Editing a minibinder against an acyl carrier protein

The target was an acyl carrier protein from Oxalobacteraceae, possibly a single domain of it.

Target sequence: MQLANIKERIATCLEKNLDTDRQKLLSDTPFTDLDYDSLTMAEIIFMLEDEFNVKFDNVSSNDYPTNLTDLAKQIQQLLPSGAEVSTASTVPVGTMLQPGAQQC

Starting minibinder sequence: PSILERNLRSPRVQRLHRYMARRLEEDSSEATLRLIENQLDMMIAEDPDIARAVTMLNRSYFEGRSPKVVALMDKVMRKVEAAQ

Folding the sequences together gives this model.
Amino acid sequence: MQLANIKERIATCLEKNLDTDRQKLLSDTPFTDLDYDSLTMAEIIFMLEDEFNVKFDNVSSNDYPTNLTDLAKQIQQLLPSGAEVSTASTVPVGTMLQPGAQQC
Amino acid sequence: PSILERNLRSPRVQRLHRYMARRLEEDSSEATLRLIENQLDMMIAEDPDIARAVTMLNRSYFEGRSPKVVALMDKVMRKVEAAQ
């Protein structure tokens, strides 16, 4: 999944659940500047584990992402990897990287 | 209504409880129990009233279903009371 798509899904999720300004998120405003405390960050992590069906290995205050892009990169690393450019050009495997998994 | 009653209805508390309960239903391993305890310890440091409400919901949900989870929630509740 491309980073830009991950960022849009996160922004939508946070806007709906935390009433956060979407433009501030997309501008990579540090979460601390949005008054997110450690509890709010834990909520975000849990919420996104459910949204993306991933498991964060270890969550500590030192490992919390700084902004939206940092958070999206962490999720991208947890998803099935893919420089998907060449596969996208050869097969419409693209139910767009297939919902869930490649089945292989 | 008491602070506890308001927190038990809070969307924030409900989200935290739902997430922890789902995680514990999927995996009751020692590693998962430790992760949940660490998260609850962080909640105690941030807001003990929130931690109390989440812990009570988790305990009620797993009562009669998982003695290990209930025992953990009882342990966490003692920590909440010590932090007050």
């Amino acid at each position: 999944m491309q980073l830009a798509n991950i960022k849009e899904r996160i922004a939508t999720c946070l806007e709906k659940n935390l009433d956060t300004d979407r433009q501030k998120l997309l501008s990579d405003t540090p979460f601390t500047d949005l008054d997110y405390d450690s509890l709010t960050m834990a909520e975000i992590i849990f919420m996104l584990e459910d949204e993306f069906n991933v498991k964060f290995d270890n969550v500590s205050s030192n490992d919390y992402p700084t902004n939206l892009t940092d958070l999206a990169k962490q999720i991208q690393q947890l998803l099935p990897s893919g420089a998907e450019v060449s596969t996208a050009s050869t097969v419409p495997v693209g139910t767009m990287l297939q919902p869930g998994a490649q089945q292989c | 209504p008491s602070i506890l009653e308001r927190n038990l209805r809070s969307p924030r508390v409900q989200r935290l409880h739902r997430y922890m309960a789902r995680r514990l239903e999927e995996d009751s391993s020692e590693a998962t129990l430790r992760l949940i305890e660490n998260q609850l310890d962080m909640m105690i440091a941030e807001d003990p009233d929130i931690a109390r409400a989440v812990t009570m919901l988790n305990r009620s949900y797993f009562e009669g279903r998982s003695p290990k989870v209930v025992a953990l929630m009882d342990k966490v509740m003692r920590k909440v009371e010590a932090a007050q």

All structures and binding outcomes here were predicted by computation, and none was measured in an experiment.

The first variant, R23→L/E46→I, was predicted to impair binding. It replaced charged residues on the binder's second and third helices with hydrophobic ones. Neither it nor the starting design could be placed reliably on the target, so there were no dependable contacts to explain the decline. The starting design remained the current lead.

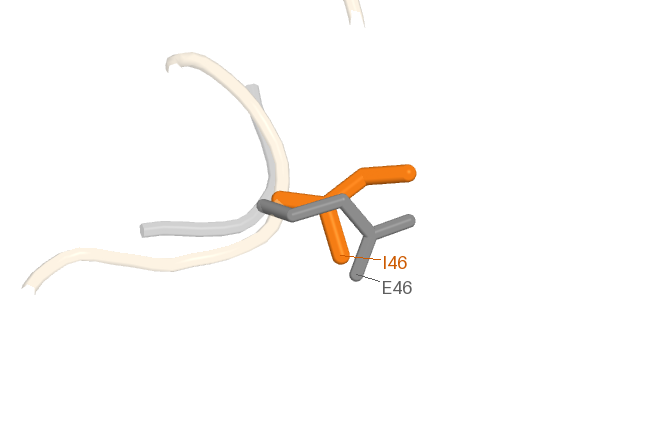
Binder edit E46→I, with the old binder overlaid on the new pose, the old side chain gray and the new one orange; target residues, blue in close-ups, are too distant to be drawn here. Here and below, any dashes link polar atoms that lie close in one sampled model; the discussion ignores those that don't recur across predictions.

R12→V/E46→R also had an unfavorable effect on predicted binding. The binder traded a long cationic side chain on helix 2 for a short branched one and reversed a charge on helix 3. Its position on the target stayed uncertain, and the pair was dropped without either edit being singled out.

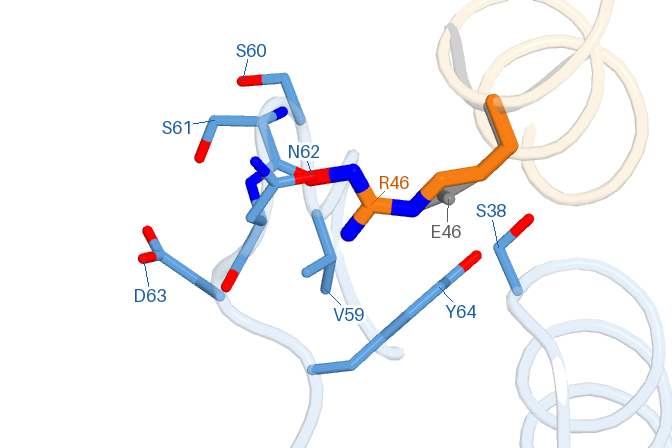
Binder edit E46→R near target S38, S61 and Y64, with the old binder overlaid on the new pose.

With N7→A/R12→K, binding was predicted to weaken. Alanine generally suits a helix such as the binder's first, and lysine kept the positive charge at position 12, so both were mild changes chemically. No trustworthy pose emerged to account for the loss, and neither was kept.

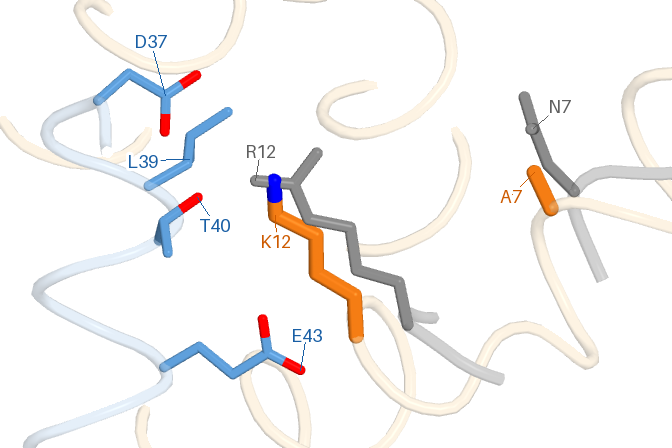
Binder edits N7→A/R12→K, shown with target D37, L39, T40 and E43.

The single edit R15→L was predicted to impair binding. Leucine preserved the helix-forming tendency of this position on binder helix 2 but removed its charge. The target is rich in acidic residues, so weaker electrostatic attraction was one possible cause, although the placement was too doubtful to identify a partner. The edit was discarded.

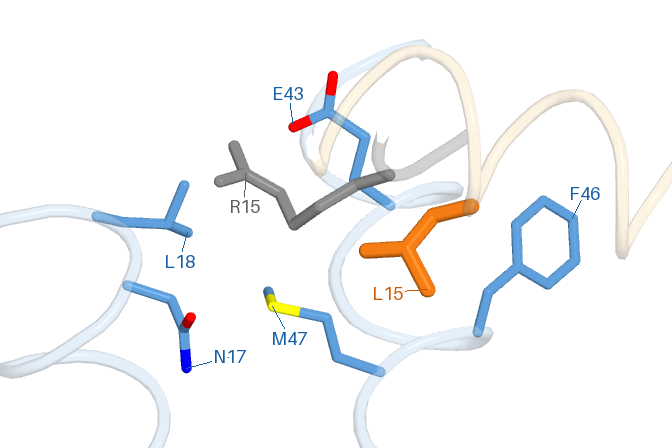
Binder edit R15→L beside target L18, E43, F46 and M47.

Next came L16→R/Y19→F, which lowered predicted binding. On one face of binder helix 2, it put a charge in place of a leucine and removed the tyrosine's hydroxyl while keeping its ring. The modelled complex was still unreliable, and the current lead did not change.

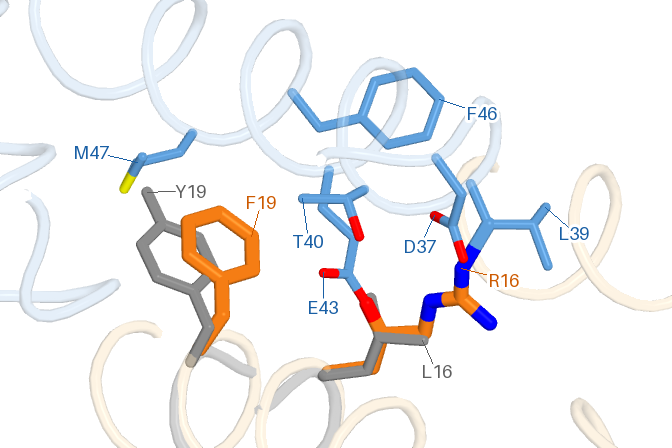
Binder edits L16→R/Y19→F near target L39, E43 and F46, with the old binder overlaid on the new pose.

S28→A left predicted binding about the same. This residue sat in the loop between binder helices 2 and 3, and the edit removed only a hydroxyl group. It brought the binder no closer to a definite pose and was not carried forward.

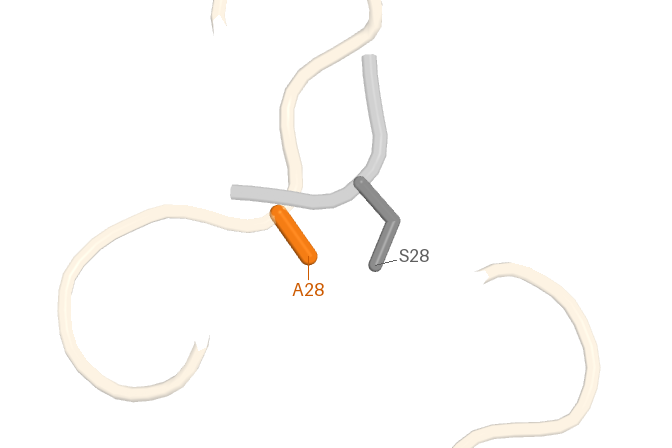
Binder edit S28→A, with no target residue near enough to be drawn.

For L16→F/R23→S, the prediction was little change in binding. Binder position 16 became larger and aromatic, while position 23, two turns along the same helix, became small and neutral. With the pose unresolved, both edits might have been harmless or their effects might have cancelled. Neither was adopted.

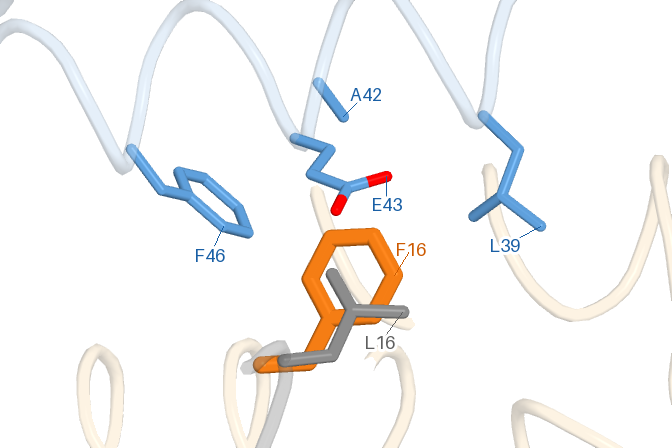
Binder edit L16→F with target L39, A42, E43 and F46.

L16→K/Y19→N was predicted to impair binding, and the binder again lacked a credible placement. Both edits replaced largely hydrophobic side chains on helix 2 with polar ones. Every variant that had put a charge at position 16 had now fared worse, which hinted at a preference for a nonpolar residue, though position 19 had changed each time too. The pair was set aside.

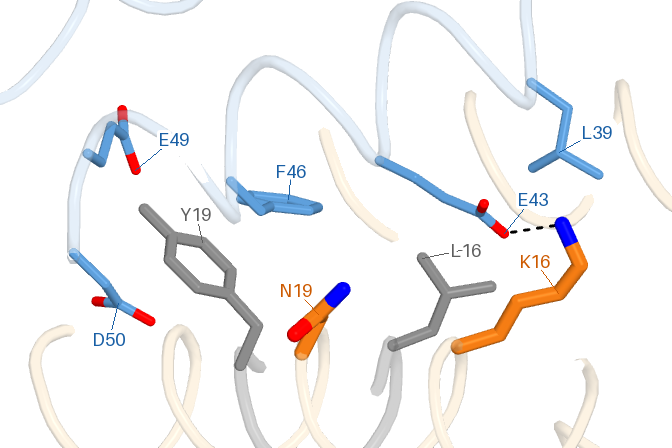
Binder edits L16→K/Y19→N near target L39, E43, F46 and D50.

Predicted binding also fell with R12→L/R22→N. This variant removed positive charge from both the early and late parts of binder helix 2. That could have lessened attraction to the acidic target, but no dependable contacts were available to support the idea. The current lead kept both arginines.

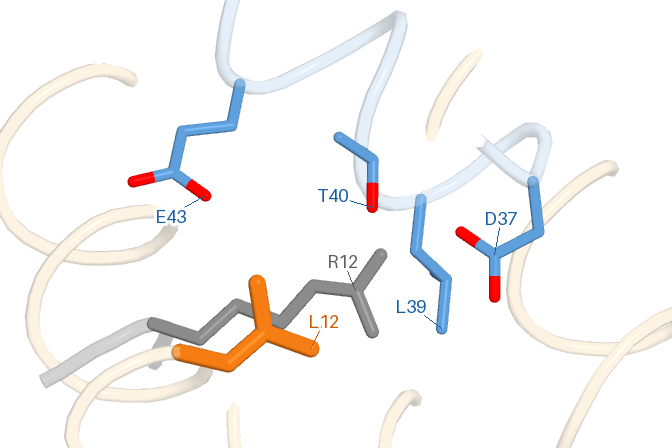
Binder edit R12→L with target D37, L39, T40 and E43.

R12→K/R22→N was likewise predicted to weaken binding and was dropped. It differed from the previous variant only in keeping a positive charge at binder position 12, which was not enough to match the current lead. The pose remained uncertain, and either the lysine or the asparagine, a poor helix former, could have been responsible.

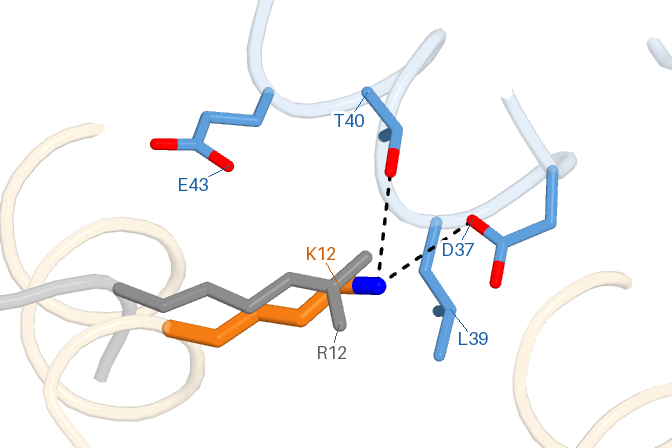
Binder edit R12→K, from the variant that also carried R22→N, near target D37, T40 and E43.

The pair M20→I/R23→S was predicted to impair binding. It put a rigid, branched side chain in place of a flexible methionine on binder helix 2 and shortened the residue a turn later. R23→S had already appeared in a roughly neutral variant, so suspicion fell somewhat more on the isoleucine, but there was no reliable pose to check this against. Both edits were discarded.

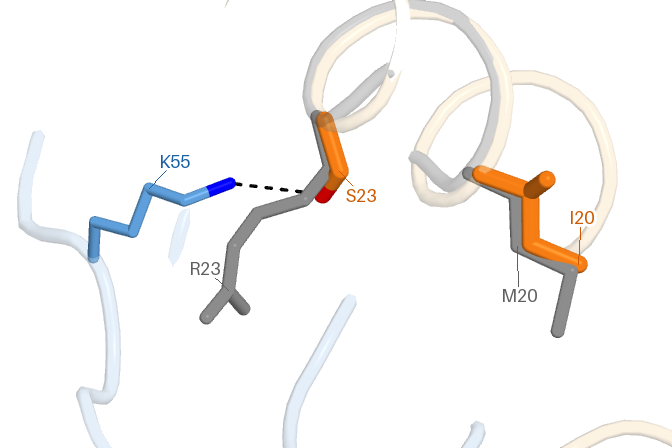
Binder edits M20→I/R23→S with target K55, the old binder overlaid on the new pose.

With R15→V/E46→K, the binder was expected to bind less well. Helix 2 lost a positive charge while helix 3 went from negative to positive at position 46, making the binder more cationic overall. Net charge alone therefore seemed a poor guide against this acidic target. The placement stayed ambiguous, and the variant was not kept.

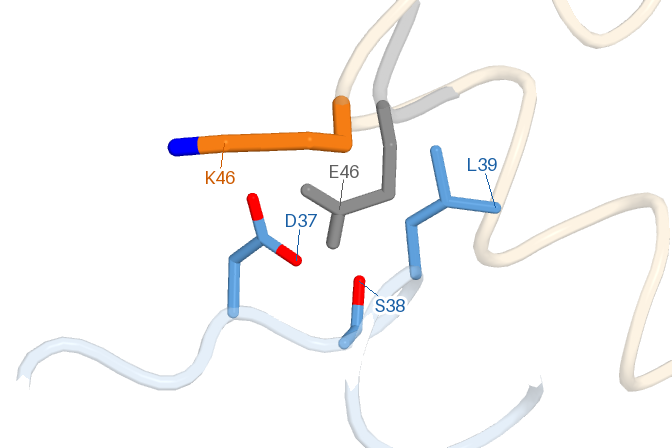
Binder edit E46→K beside target D37, S38 and L39.

R12→K on its own was predicted to impair binding. This isolated an edit previously seen only in pairs. Because the charge was unchanged, the result suggested that binder position 12 benefited from arginine's longer reach or its broad hydrogen-bonding guanidinium group, an inference that fit the valine and leucine variants too. No firm pose showed a partner, and the arginine stayed.

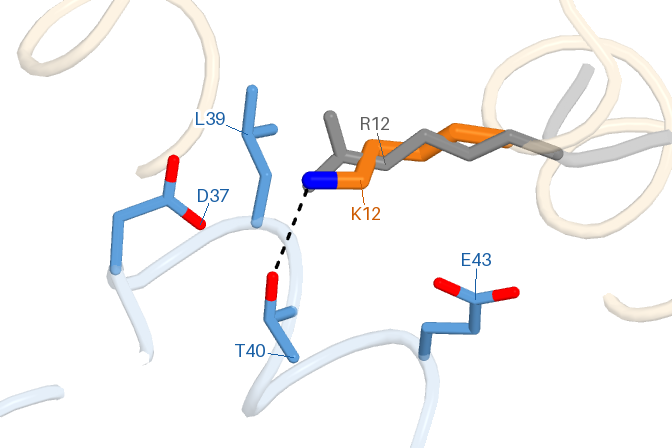
Binder edit R12→K alone, with target D37, L39, T40 and E43.

R15→F reduced predicted binding. An aromatic ring offered more packing surface than the leucine or valine tried earlier at this position on binder helix 2, but it too lacked a charge. The complex remained poorly defined, and the edit was dropped.

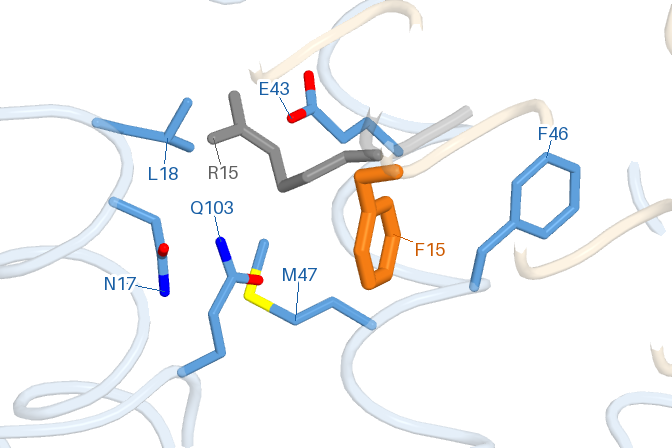
Binder edit R15→F near target L18, E43, F46 and M47.

R15→Y, too, was predicted to impair binding, again without a trustworthy pose. Tyrosine added a hydroxyl to the ring, restoring some ability to hydrogen bond. Since variants with leucine, valine, phenylalanine and tyrosine had all fallen short, the simplest inference was that binder position 15 favored a long, positively charged side chain. The current lead retained it.

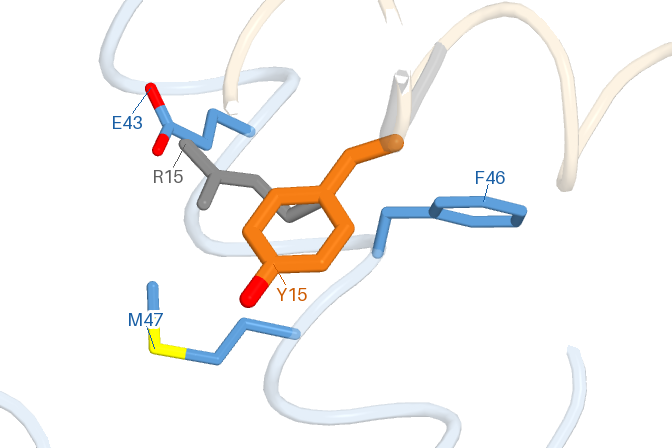
Binder edit R15→Y with target E43, F46 and M47, the old binder overlaid on the new pose.

For L16→E/E46→Y, weaker binding was predicted. The binder gained an acid on helix 2 and exchanged one on helix 3 for an aromatic ring. The result fit the earlier hint that position 16 disliked charge, but the second edit and the unsettled pose left the cause open. The starting design was still the current lead.

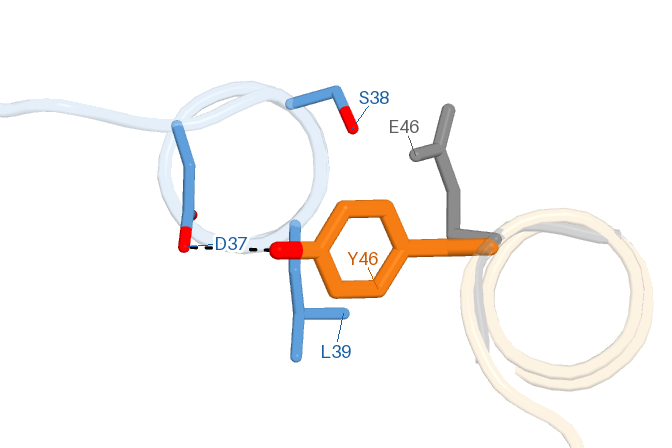
Binder edit E46→Y beside target D37, S38 and L39.

Y19→W/Q39→I was predicted to improve binding by a large margin. Where the starting design had no reliable contacts, this variant settled into a defined pose. On binder helix 2, W19 packed against target E43 and F46. On binder helix 3, I39 lay against target A42, I45 and F46.

The new side chains thus met at target F46, an aromatic residue on a helix that mixes hydrophobic and acidic side chains. Tryptophan offers a broader ring surface than the tyrosine, phenylalanine or asparagine seen at binder position 19, and isoleucine is well suited to a nonpolar patch. Together they plausibly anchored the binder, although this variant could not divide the credit between them. It became the current lead, with both edits carried forward.

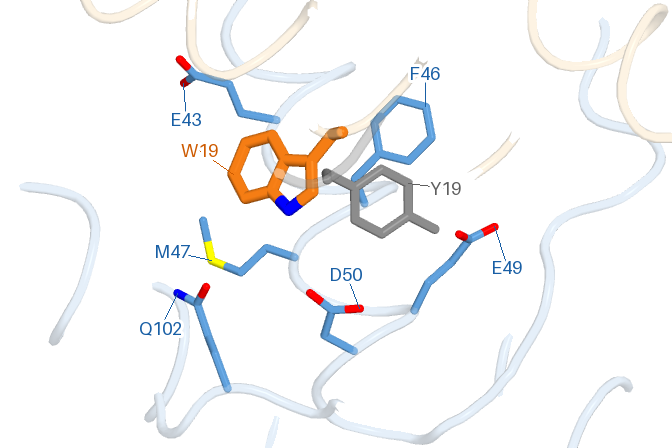
Binder edit Y19→W with target E43, F46, M47, E49 and D50.

I39→Q/M43→I was predicted to improve binding further. Both edits lay on binder helix 3, and the first restored the original glutamine. Binder Q39 still packed against target A42 and F46 but lost the isoleucine's contact with target I45. A turn along, binder M43 had touched target S38, whereas I43 reached both S38 and L39. The neighboring binder M42 also gained a backbone hydrogen bond to target S38.

The compact, branched isoleucine may have seated helix 3 more snugly at the start of the target helix, though neither edit was tested alone. Isoleucine at binder position 39 was evidently dispensable in this setting, which pointed indirectly to W19 as a lasting contributor. This variant became the current lead, differing from the start by Y19→W/M43→I.

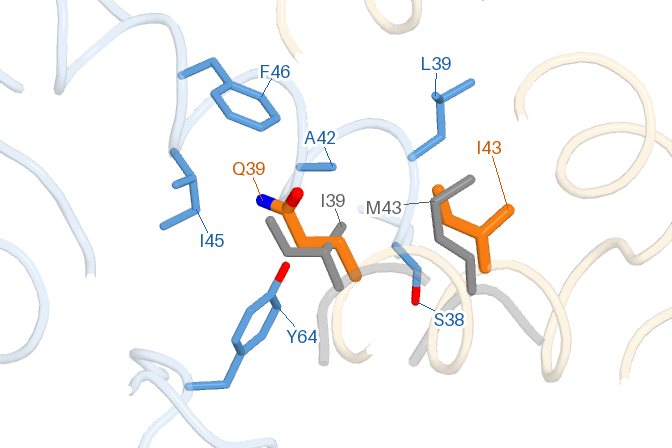
Binder edits I39→Q/M43→I with target S38, L39, A42, I45, F46 and Y64.

The single edit M20→Q was predicted to improve binding. On binder helix 2, both the methionine and the glutamine packed against target F46, so the changes in contact lay elsewhere. Binder R12 switched its salt bridge from target E43 to D37, binder R15 came to pack against target E43, and binder W19 gained contact with target D50. Binder I36 lost its contact with target F46.

Glutamine is about as long as methionine and is similarly flexible, but ends in a polar amide. It may have kept the contact with the ring while letting helix 2 shift along the target's acidic residues, which the stiffer isoleucine in an earlier paired variant might not have allowed. The local contacts alone did not explain the gain. The edit was kept.

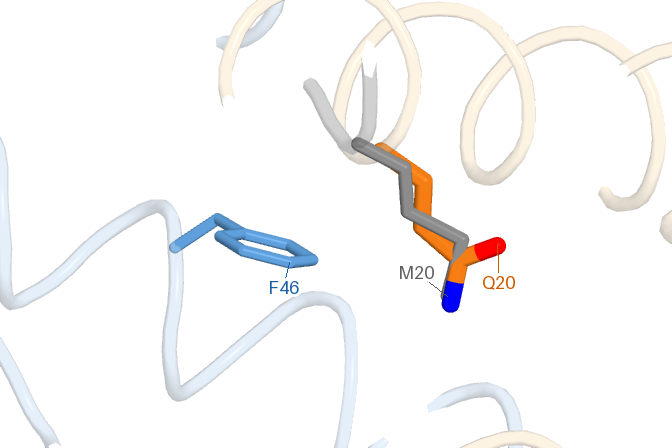
Binder edit M20→Q beside target F46.

This last variant was the best design overall. It carried Y19→W/M20→Q/M43→I, had a confidently modelled interface, and was predicted to bind far better than the start.

Final minibinder sequence: PSILERNLRSPRVQRLHRWQARRLEEDSSEATLRLIENQLDMIIAEDPDIARAVTMLNRSYFEGRSPKVVALMDKVMRKVEAAQ

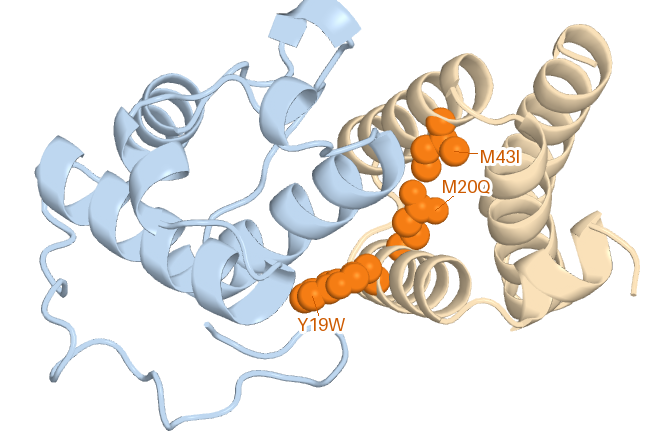
The final complex, with the target pale blue, the binder pale orange and the side chains that differ from the start shown as orange spheres.

The predictions favored a binder that covered the hydrophobic face of the target helix around L39, A42, F46 and M47. Target F46 was the center, contacted by binder L16, W19, Q20, R23 and Q39. The preferred side chains were a large aromatic at binder position 19, reaching target F46, M47 and D50, and a nonpolar residue at 16, against target L39, A42 and F46. Glutamine served at binder positions 20 and 39, so more hydrophobicity was not always better. On binder helix 3, isoleucine at 43 fitted against target S38 and L39, while binder M42 and E46 hydrogen bonded to target S38 and M42 also packed against target Y64.

Around this center, the predictions favored arginines matched to the target's acids. Binder R12 paired with target D37 and hydrogen bonded to T40, and binder R15, R22 and R23 paired with target E43, D50 and E49, respectively. Binder E26 supplied the opposite charge for target K55. Like charges remained close between binder E46 and target D37 and between binder R23 and target K55, but no variant that replaced either binder residue improved predicted binding.

The changes to avoid, by these predictions, were replacing binder R12, even with lysine, and putting aliphatic or aromatic residues in place of binder R15. More tentatively, since they came only in pairs, the same went for a charge at binder position 16 and the loss of R22 or E46. All were tried before the binder had a defined pose, so the final contacts offered a plausible reason for those outcomes without proving one.